# An antibody Fv against the proline-bearing loop of a Bacillota acylphosphatase

A proline in a surface loop, with helices and a strand nearby, marks this site on an acylphosphatase from Bacillota. The binder was an antibody Fv. All structures and outcomes below were computed, and no statement about binding rests on an experiment.

Target sequence: MITLQLNVYGFVQGVGFRFFTQRLADSYGDLTGFVKNEMDGSVTIEVRGPKQSVMKFVEDVKRSPAPSGHVDRVSITEIVDEKSYNGFKVIGY

Starting Fv: VH: EVKLQESGGGLVQPGGSLKLSCATSGFTFSEYWMYWVRQTPEKRLEWVAYISPGGGLTYYPDTVKGRFTISRDNAKNTLYLQMSRLKSEDTAMYYCARNERGAGMAYWGQGTTVTVSS VL: DIVLTQSPSSLSASLGDTITITCHASQNDEVVLSWYQQKPGNIPKLLIYKVSSLQTGVPSRFSGSGSGTGFTLTISSLQPEDIATYYCQQLANEHLTFGGGTKLEIK

Co-folded model of the target and the binder:
Amino acid sequence: MITLQLNVYGFVQGVGFRFFTQRLADSYGDLTGFVKNEMDGSVTIEVRGPKQSVMKFVEDVKRSPAPSGHVDRVSITEIVDEKSYNGFKVIGY
Amino acid sequence: EVKLQESGGGLVQPGGSLKLSCATSGFTFSEYWMYWVRQTPEKRLEWVAYISPGGGLTYYPDTVKGRFTISRDNAKNTLYLQMSRLKSEDTAMYYCARNERGAGMAYWGQGTTVTVSS
Amino acid sequence: DIVLTQSPSSLSASLGDTITITCHASQNDEVVLSWYQQKPGNIPKLLIYKVSSLQTGVPSRFSGSGSGTGFTLTISSLQPEDIATYYCQQLANEHLTFGGGTKLEIK
């Protein structure tokens, strides 16, 4: 089990990005966390699950979870503290 | 140069099945969302399916959900549409299209015709 | 699904005219709206994406505008090659929808 924070940059707001990210995370069946928009136009994702699922999810995010979006860059940080999440959620602004 | 080429259309009886293919070249296929869109004899454009770059997400309108399956083989740069329990209203020209990241569908194939008729 | 209603369904205009085609979305769900042109016998061609962004190679006499539920394609200085059917398209949620089309003819 690992937990990553992704800071996602590109054309990632106003295109259903958070909705499609939640759908992508749910498609794995074993991921929890959240996705939220940031004031600077980027998106933050925290994702927790088995390493293999988390790493595949990261690759899918880089290719944009939203068909109308475009991802230029993803910054990845491992969260070493114990965190738990209830499902994978879309968080407001 | 981006190229998309559909194949596999034809005449089929109601209740029949067909599998369409879309061969692609000139771009990194695995990086793009891909679409099937059909144009009816009345010239209406209708979305049929789209699939995520990794193939893990597929989406369908209610009119074809459960009858059609979109898939992709990223190693062969090919998109597929398996059609089953075909109806006369499925008669159309079927196009594959590449989603432009941050834009609409800028690249379309020439289409393949499916005719569902007794 | 978000229903897109185009108007008019057909339009006849003179060379050099400026015309507008409208597309109304049944709900305001952060619609990403695109416009396509389909000339007789041809495949559809993307003109405008993200409401107002012009696709590469499209003449500047085409423009898009709108917000919320109302969107407009404007064609200024009509040319003979603009004879086509025009479609709007949205993808706000899972379901992608097209408008019914507007057939443009030159008098």

Heavy and light chain residues carry the prefixes H: and L:, target residues carry none, and numbering is sequential along each chain. Each step altered the parent, meaning the best design up to that point, and was compared with it.

In the starting model, H:Trp33, H:Tyr50 and L:Leu91 surrounded that proline, Pro67. H:Leu57, H:Tyr59 and L:Glu94 met the helix carrying Phe19, Phe20, Arg23 and Leu24, while H:Arg101 lay against His70.

## 1. H:Asn99Ser

With H:Asn99Ser, predicted affinity rose. The asparagine, in CDR-H3, had formed a hydrogen bond to the backbone of Pro67, whereas serine made no lasting contact with the target. The contacts do not explain the gain, though a smaller side chain may have fitted more easily beside the loop. This design became the parent.

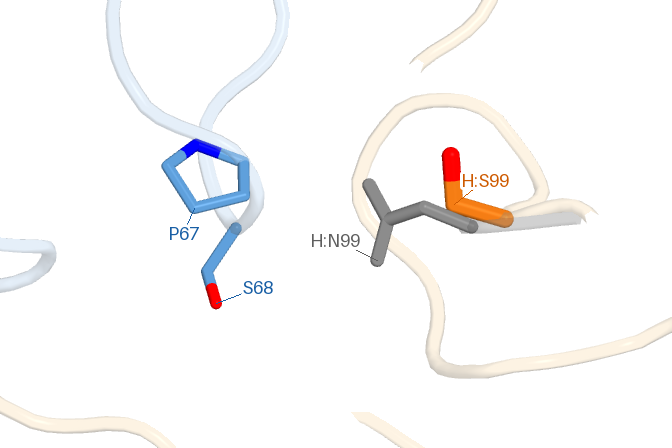
H:Asn99Ser near Pro67 and Ser68, with the old side chain in gray, the new one in orange and target residues in blue. The close-ups each come from a single predicted structure, whose polar contacts are dashed; the text follows the consensus of the predictions, so the two can differ.

## 2. H:Gly54Arg

H:Gly54Arg improved the modelled interface. Glycine had given this CDR-H2 position no hold on the target. Arginine formed a salt bridge with the helical residue Asp60 and rested against Arg63. Pairing with the carboxylate apparently outweighed the cost of bringing like charges together, and the substitution was carried forward.

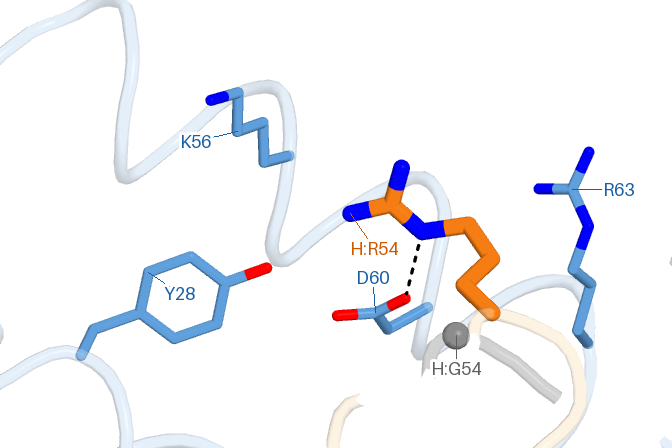
H:Gly54Arg with Tyr28, Lys56, Asp60 and Arg63.

## 3. H:Arg101Pro

H:Arg101Pro gave a much poorer predicted binder. In the parent, this CDR-H3 arginine lay against His70 and paired with Asp72 on the target strand. Proline kept only the His70 contact, while H:Tyr50 picked up Phe20 and H:Ser99 bonded to the Pro67 backbone. The lost charge need not have been the cause: proline also restricts the backbone and may have distorted the CDR. The parent was retained.

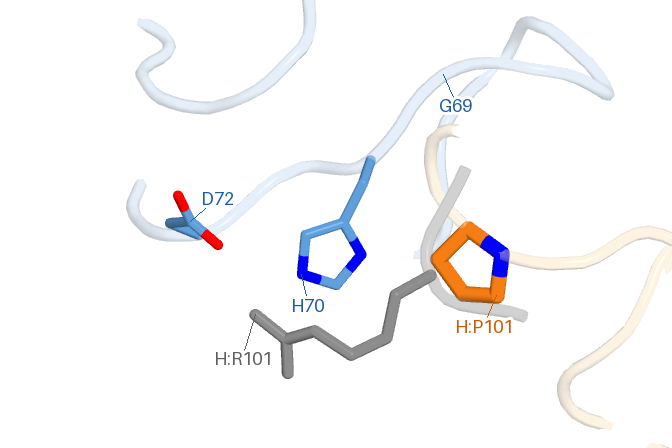
H:Arg101Pro beside Gly69, His70 and Asp72.

## 4. H:Arg54His

Predicted affinity fell steeply with H:Arg54His. Histidine touched Asp60 but reproduced neither the salt bridge nor the packing against Arg63. Being shorter and mostly uncharged at neutral pH, it was probably a poor partner for the carboxylate. Arginine stayed.

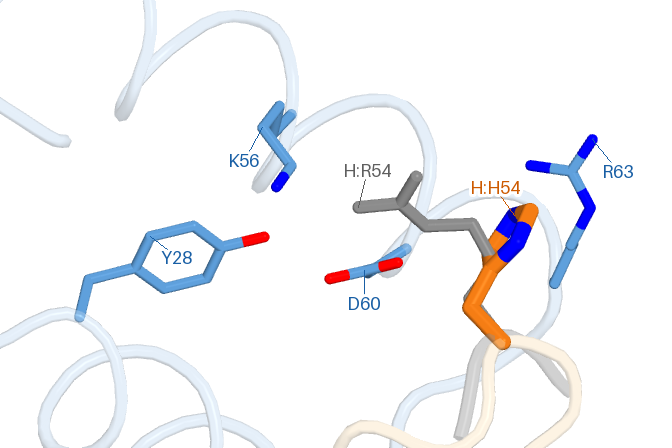
H:Arg54His among Tyr28, Lys56, Asp60 and Arg63.

## 5. H:Arg54Val

H:Arg54Val was computed to be unfavorable. Valine preserved contact with Arg63 and removed the like-charge clash, but it had nothing to offer Asp60. Together with the glycine and histidine results, this suggested that the position benefited from a long, positively charged side chain. The parent stood.

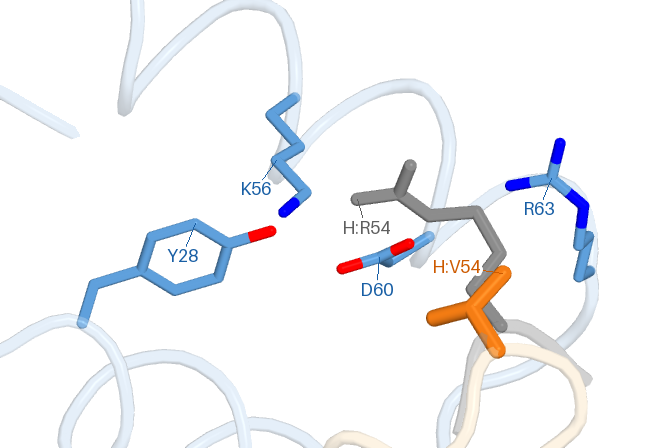
H:Arg54Val shown with Tyr28, Lys56, Asp60 and Arg63.

## 6. H:Pro53Val + H:Arg54Ile + H:Tyr59Ile

Under H:Pro53Val + H:Arg54Ile + H:Tyr59Ile, the modelled interface deteriorated severely. In the parent, these CDR-H2 residues had engaged Arg63, Asp60 and Phe20. The variant could not be placed on the target with confidence, so its contacts are unknown. A ring that shapes the backbone, a charge and an aromatic surface all went at once, leaving no way to apportion the loss. None of the substitutions was kept.

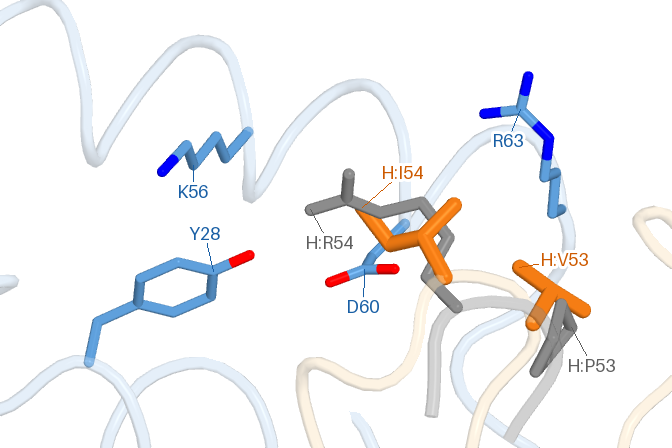
H:Pro53Val and H:Arg54Ile with Tyr28, Lys56, Asp60 and Arg63.

## 7. L:Glu94Gln

L:Glu94Gln lowered predicted affinity. This CDR-L3 glutamate had lain against Phe19 and formed a salt bridge with Arg23. Glutamine, almost the same shape but neutral, held on to Phe19 and lost the bridge. That close comparison pointed to the negative charge as the useful feature, and glutamate remained.

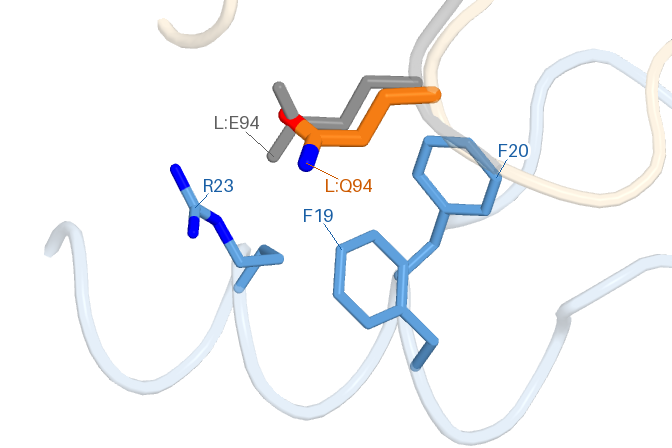
L:Glu94Gln next to Phe19, Phe20 and Arg23.

## 8. H:Trp33Phe + H:Arg54Gly + H:Arg101Gly

H:Trp33Phe + H:Arg54Gly + H:Arg101Gly was computed to be strongly unfavorable. In CDR-H1, phenylalanine still covered Pro65, Ala66 and Pro67, but without an indole NH it could not repeat tryptophan's hydrogen bond to the Ser64 backbone. The glycines gave up the salt bridges to Asp60 and Asp72, and H:Gly101 only grazed His70. Step 2 implied that reverting H:Arg54 explained part of the loss, but the other shares could not be separated. The set was discarded.

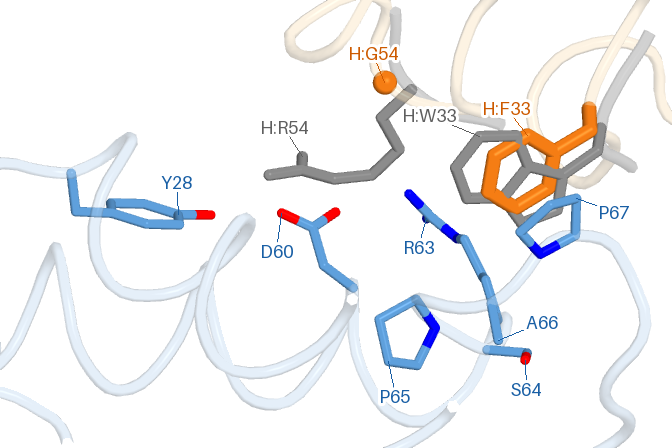
H:Trp33Phe and H:Arg54Gly with Asp60, Arg63 and the loop from Ser64 to Pro67.

## 9. H:Tyr59Val

The H:Tyr59Val variant was a poorer predicted binder. Tyrosine had reached from CDR-H2 to Phe20, while valine made no persistent target contact. H:Arg54 gained a contact with Glu59, which did not compensate. Valine was probably too short to replace the ring against Phe20, and tyrosine was retained.

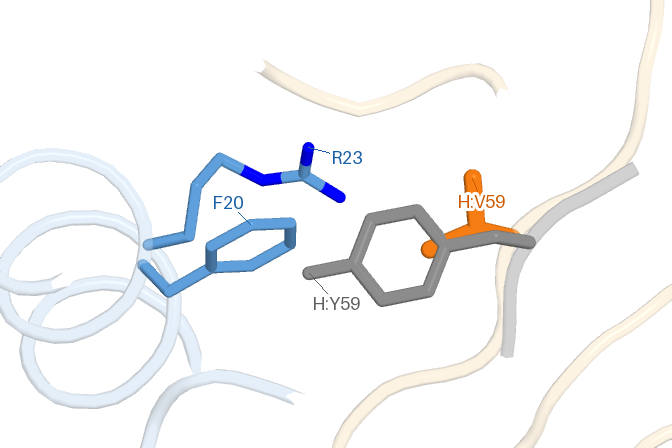
H:Tyr59Val near Phe20 and Arg23.

## 10. H:Ser30Gly + H:Glu31Asp + H:Tyr50Phe

Predicted affinity rose with H:Ser30Gly + H:Glu31Asp + H:Tyr50Phe. In CDR-H1, position 30 only brushed Arg63 before and after, and the shorter aspartate at 31 kept the salt bridge to Arg63 while losing glutamate's packing against it. In CDR-H2, phenylalanine touched Phe20 as well as Pro67, where tyrosine had touched only the proline.

Removing the hydroxyl may have suited that nonpolar spot, but no substitution was tested alone, so the gain belonged to the group. All three entered the new parent.

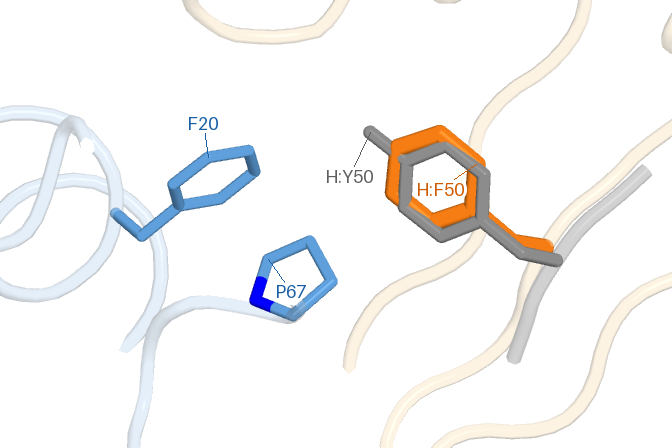
H:Tyr50Phe with Phe20 and Pro67.

## 11. H:Ala103Arg

H:Ala103Arg left predicted affinity essentially unchanged. Neither side chain at this CDR-H3 position engaged the target consistently, so the added length and charge seemed to find no partner. The parent kept its alanine.

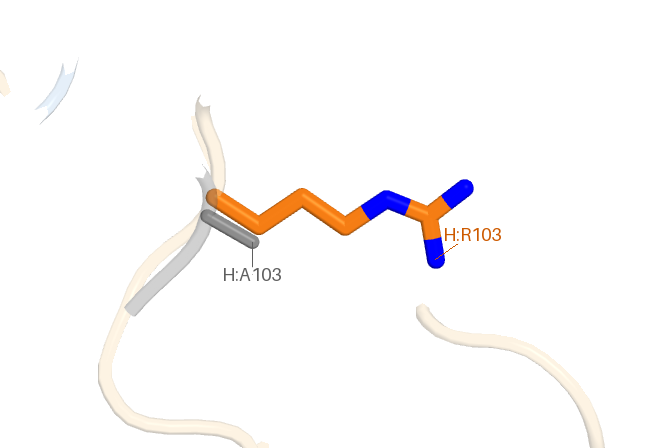
H:Ala103Arg, with no target residue close enough to be drawn.

## 12. H:Gly102Leu

The modelled interface deteriorated with H:Gly102Leu. The CDR-H3 glycine had skimmed Ser68, Gly69 and His70. Leucine lay against Phe11 instead, and H:Ala103 came into contact with Ser68. Although it added hydrophobic contact, leucine may have cost the CDR a close approach or a backbone shape that glycine allowed. It was not adopted.

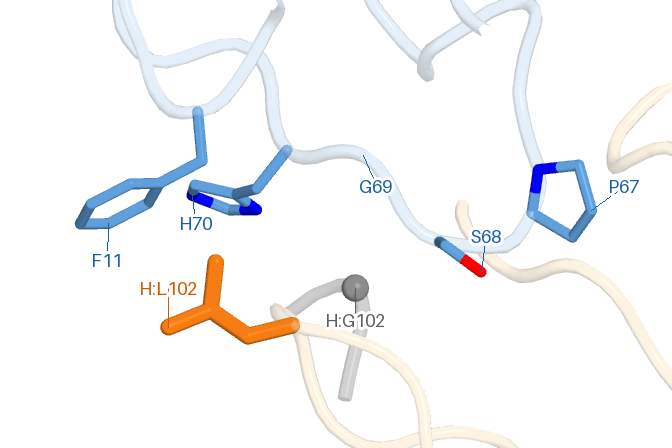
H:Gly102Leu with Phe11 and the stretch from Pro67 to His70.

## 13. H:Phe50Tyr + H:Arg101Pro + H:Ala103Arg

H:Phe50Tyr + H:Arg101Pro + H:Ala103Arg reduced predicted affinity. The restored tyrosine kept Pro67 but lost Phe20. Proline stayed against His70 without arginine's hydrogen bond to it or the salt bridge to Asp72, and H:Arg103 scarcely reached Ser68. Elsewhere, H:Arg54 stopped packing against Asp60, and L:Val32 left Ser68.

Steps 3 and 11 made proline a likelier cause than H:Arg103, although the tyrosine could also have contributed. The parent was unchanged.

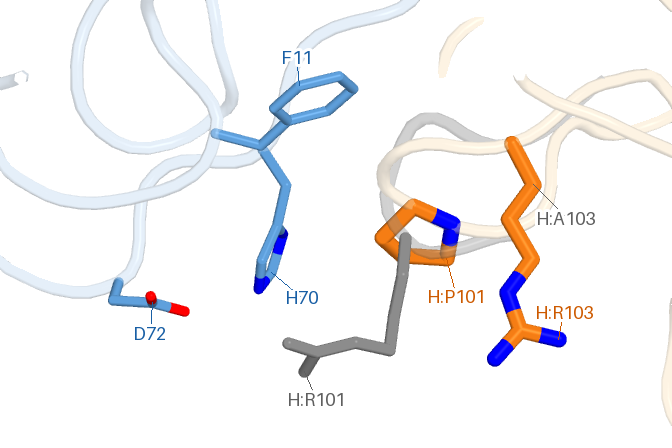
H:Arg101Pro and H:Ala103Arg with Phe11, His70 and Asp72.

## 14. H:Met105Ile

H:Met105Ile was computed to be roughly neutral. It exchanged one hydrophobic CDR-H3 side chain for another, and neither had a stable contact with the target. The Fv appeared to tolerate the branched shape without profiting from it, so methionine stayed.

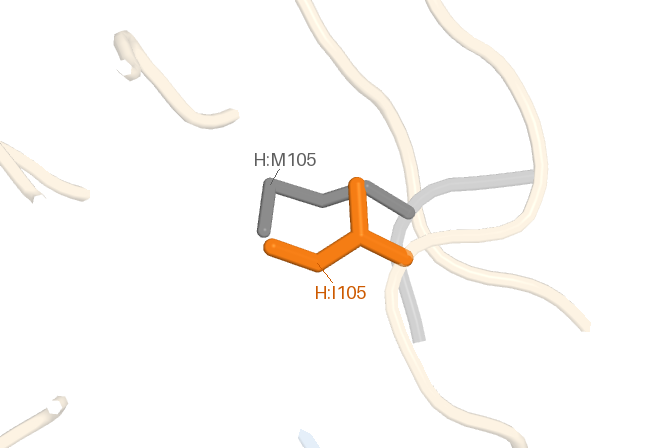
H:Met105Ile, which has no target residue near enough to show.

## 15. H:Arg101Asn

With H:Arg101Asn, the modelled interface held about level. Asparagine still lay against His70, but the hydrogen bond to that residue and the salt bridge to Asp72 both disappeared. Those interactions therefore seemed to add little net benefit. Proline had also kept the His70 contact, so its penalty in step 3 more plausibly came from the backbone than from lost charge. Arginine remained in the parent.

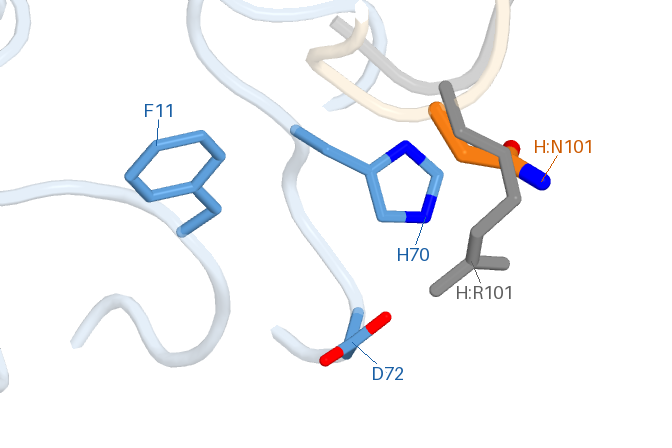
H:Arg101Asn beside Phe11, His70 and Asp72.

## 16. L:Leu91Pro

L:Leu91Pro produced a poorer predicted binder. The CDR-L3 leucine had pressed against Pro67, whereas proline met Ser68. Other contacts shifted too: H:Tyr35 bonded to the Pro67 backbone, H:Arg54 gained a hydrogen bond to Tyr28 but stopped packing against Arg63, and L:Val32 traded Val15 and Ser68 for Phe11. Losing leucine's cover over Pro67, or stiffening the CDR, may have reseated the Fv less favorably. Leucine was kept.

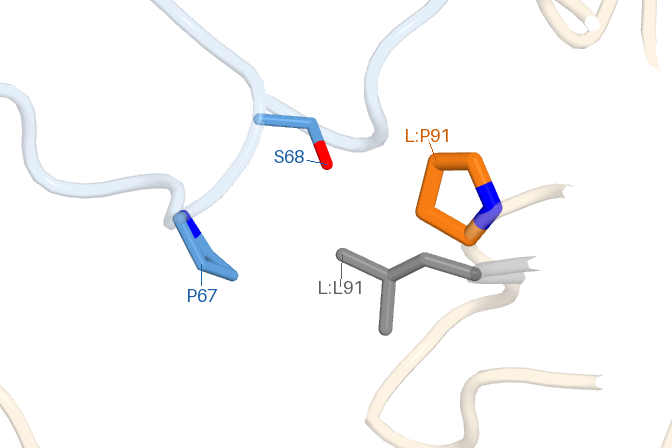
L:Leu91Pro next to Pro67 and Ser68.

## 17. L:Glu94Trp

Predicted affinity fell with L:Glu94Trp. In this parent, glutamate touched Phe19 without a steady salt bridge to Arg23. Tryptophan touched both Phe19 and Phe20, so the contacts alone did not account for the decline. As with glutamine, a negative charge near Arg23 was removed, and it may have helped even without a fixed pairing. The substitution was dropped.

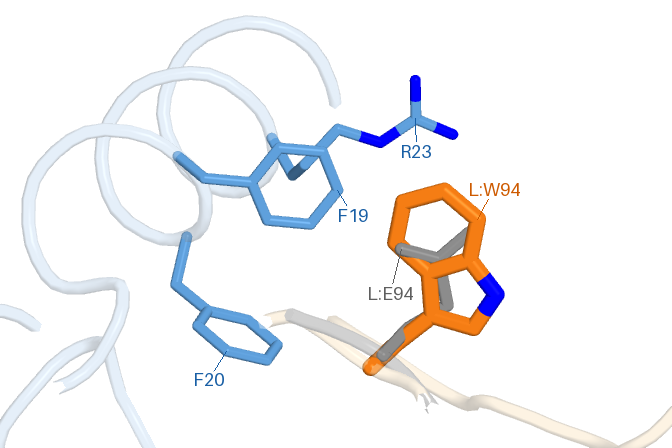
L:Glu94Trp with Phe19, Phe20 and Arg23.

## The resulting design

The best design came from step 10 and carried H:Ser30Gly + H:Glu31Asp + H:Tyr50Phe + H:Gly54Arg + H:Asn99Ser. It was a much better predicted binder than the starting Fv, and its interface was modelled with confidence.

Final Fv: VH: EVKLQESGGGLVQPGGSLKLSCATSGFTFGDYWMYWVRQTPEKRLEWVAFISPRGGLTYYPDTVKGRFTISRDNAKNTLYLQMSRLKSEDTAMYYCARSERGAGMAYWGQGTTVTVSS VL: DIVLTQSPSSLSASLGDTITITCHASQNDEVVLSWYQQKPGNIPKLLIYKVSSLQTGVPSRFSGSGSGTGFTLTISSLQPEDIATYYCQQLANEHLTFGGGTKLEIK

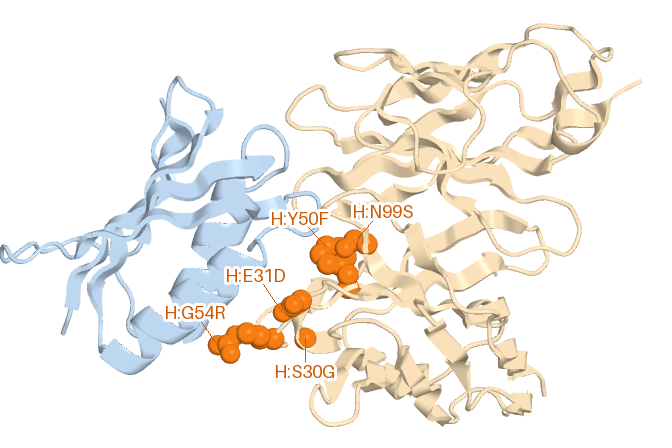
The whole final complex, with the target in pale blue, the binder in pale orange and side chains that differ from the start as orange spheres.

## What the predictions favor at this site

The predictions favored a nonpolar enclosure for Pro67, built from H:Trp33, H:Phe50 and L:Leu91, with tryptophan also bonding to the Ser64 backbone. Phe20 was best served by aromatic rings at H:59 and, less certainly, H:50. H:Leu57 against Leu24 and L:Glu30 paired with Arg18 also belonged to the final interface, but neither was varied.

The clearest charge preferences were arginine at H:54, facing Asp60, and glutamate at L:94, near Phe19 and Arg23. An acidic residue at H:31 paired with Arg63 in both forms seen. In CDR-H3, the models preferred serine to asparagine at H:99 and glycine to leucine at H:102. They accepted arginine or asparagine against His70 at H:101 and were indifferent to the substitutions tried alone at H:103 and H:105.

The computed results argued against proline at H:101 or L:91, a short side chain at H:59, and giving up the charge at H:54 or L:94. Added hydrophobic bulk at H:102 or L:94 made new contacts yet lowered predicted affinity.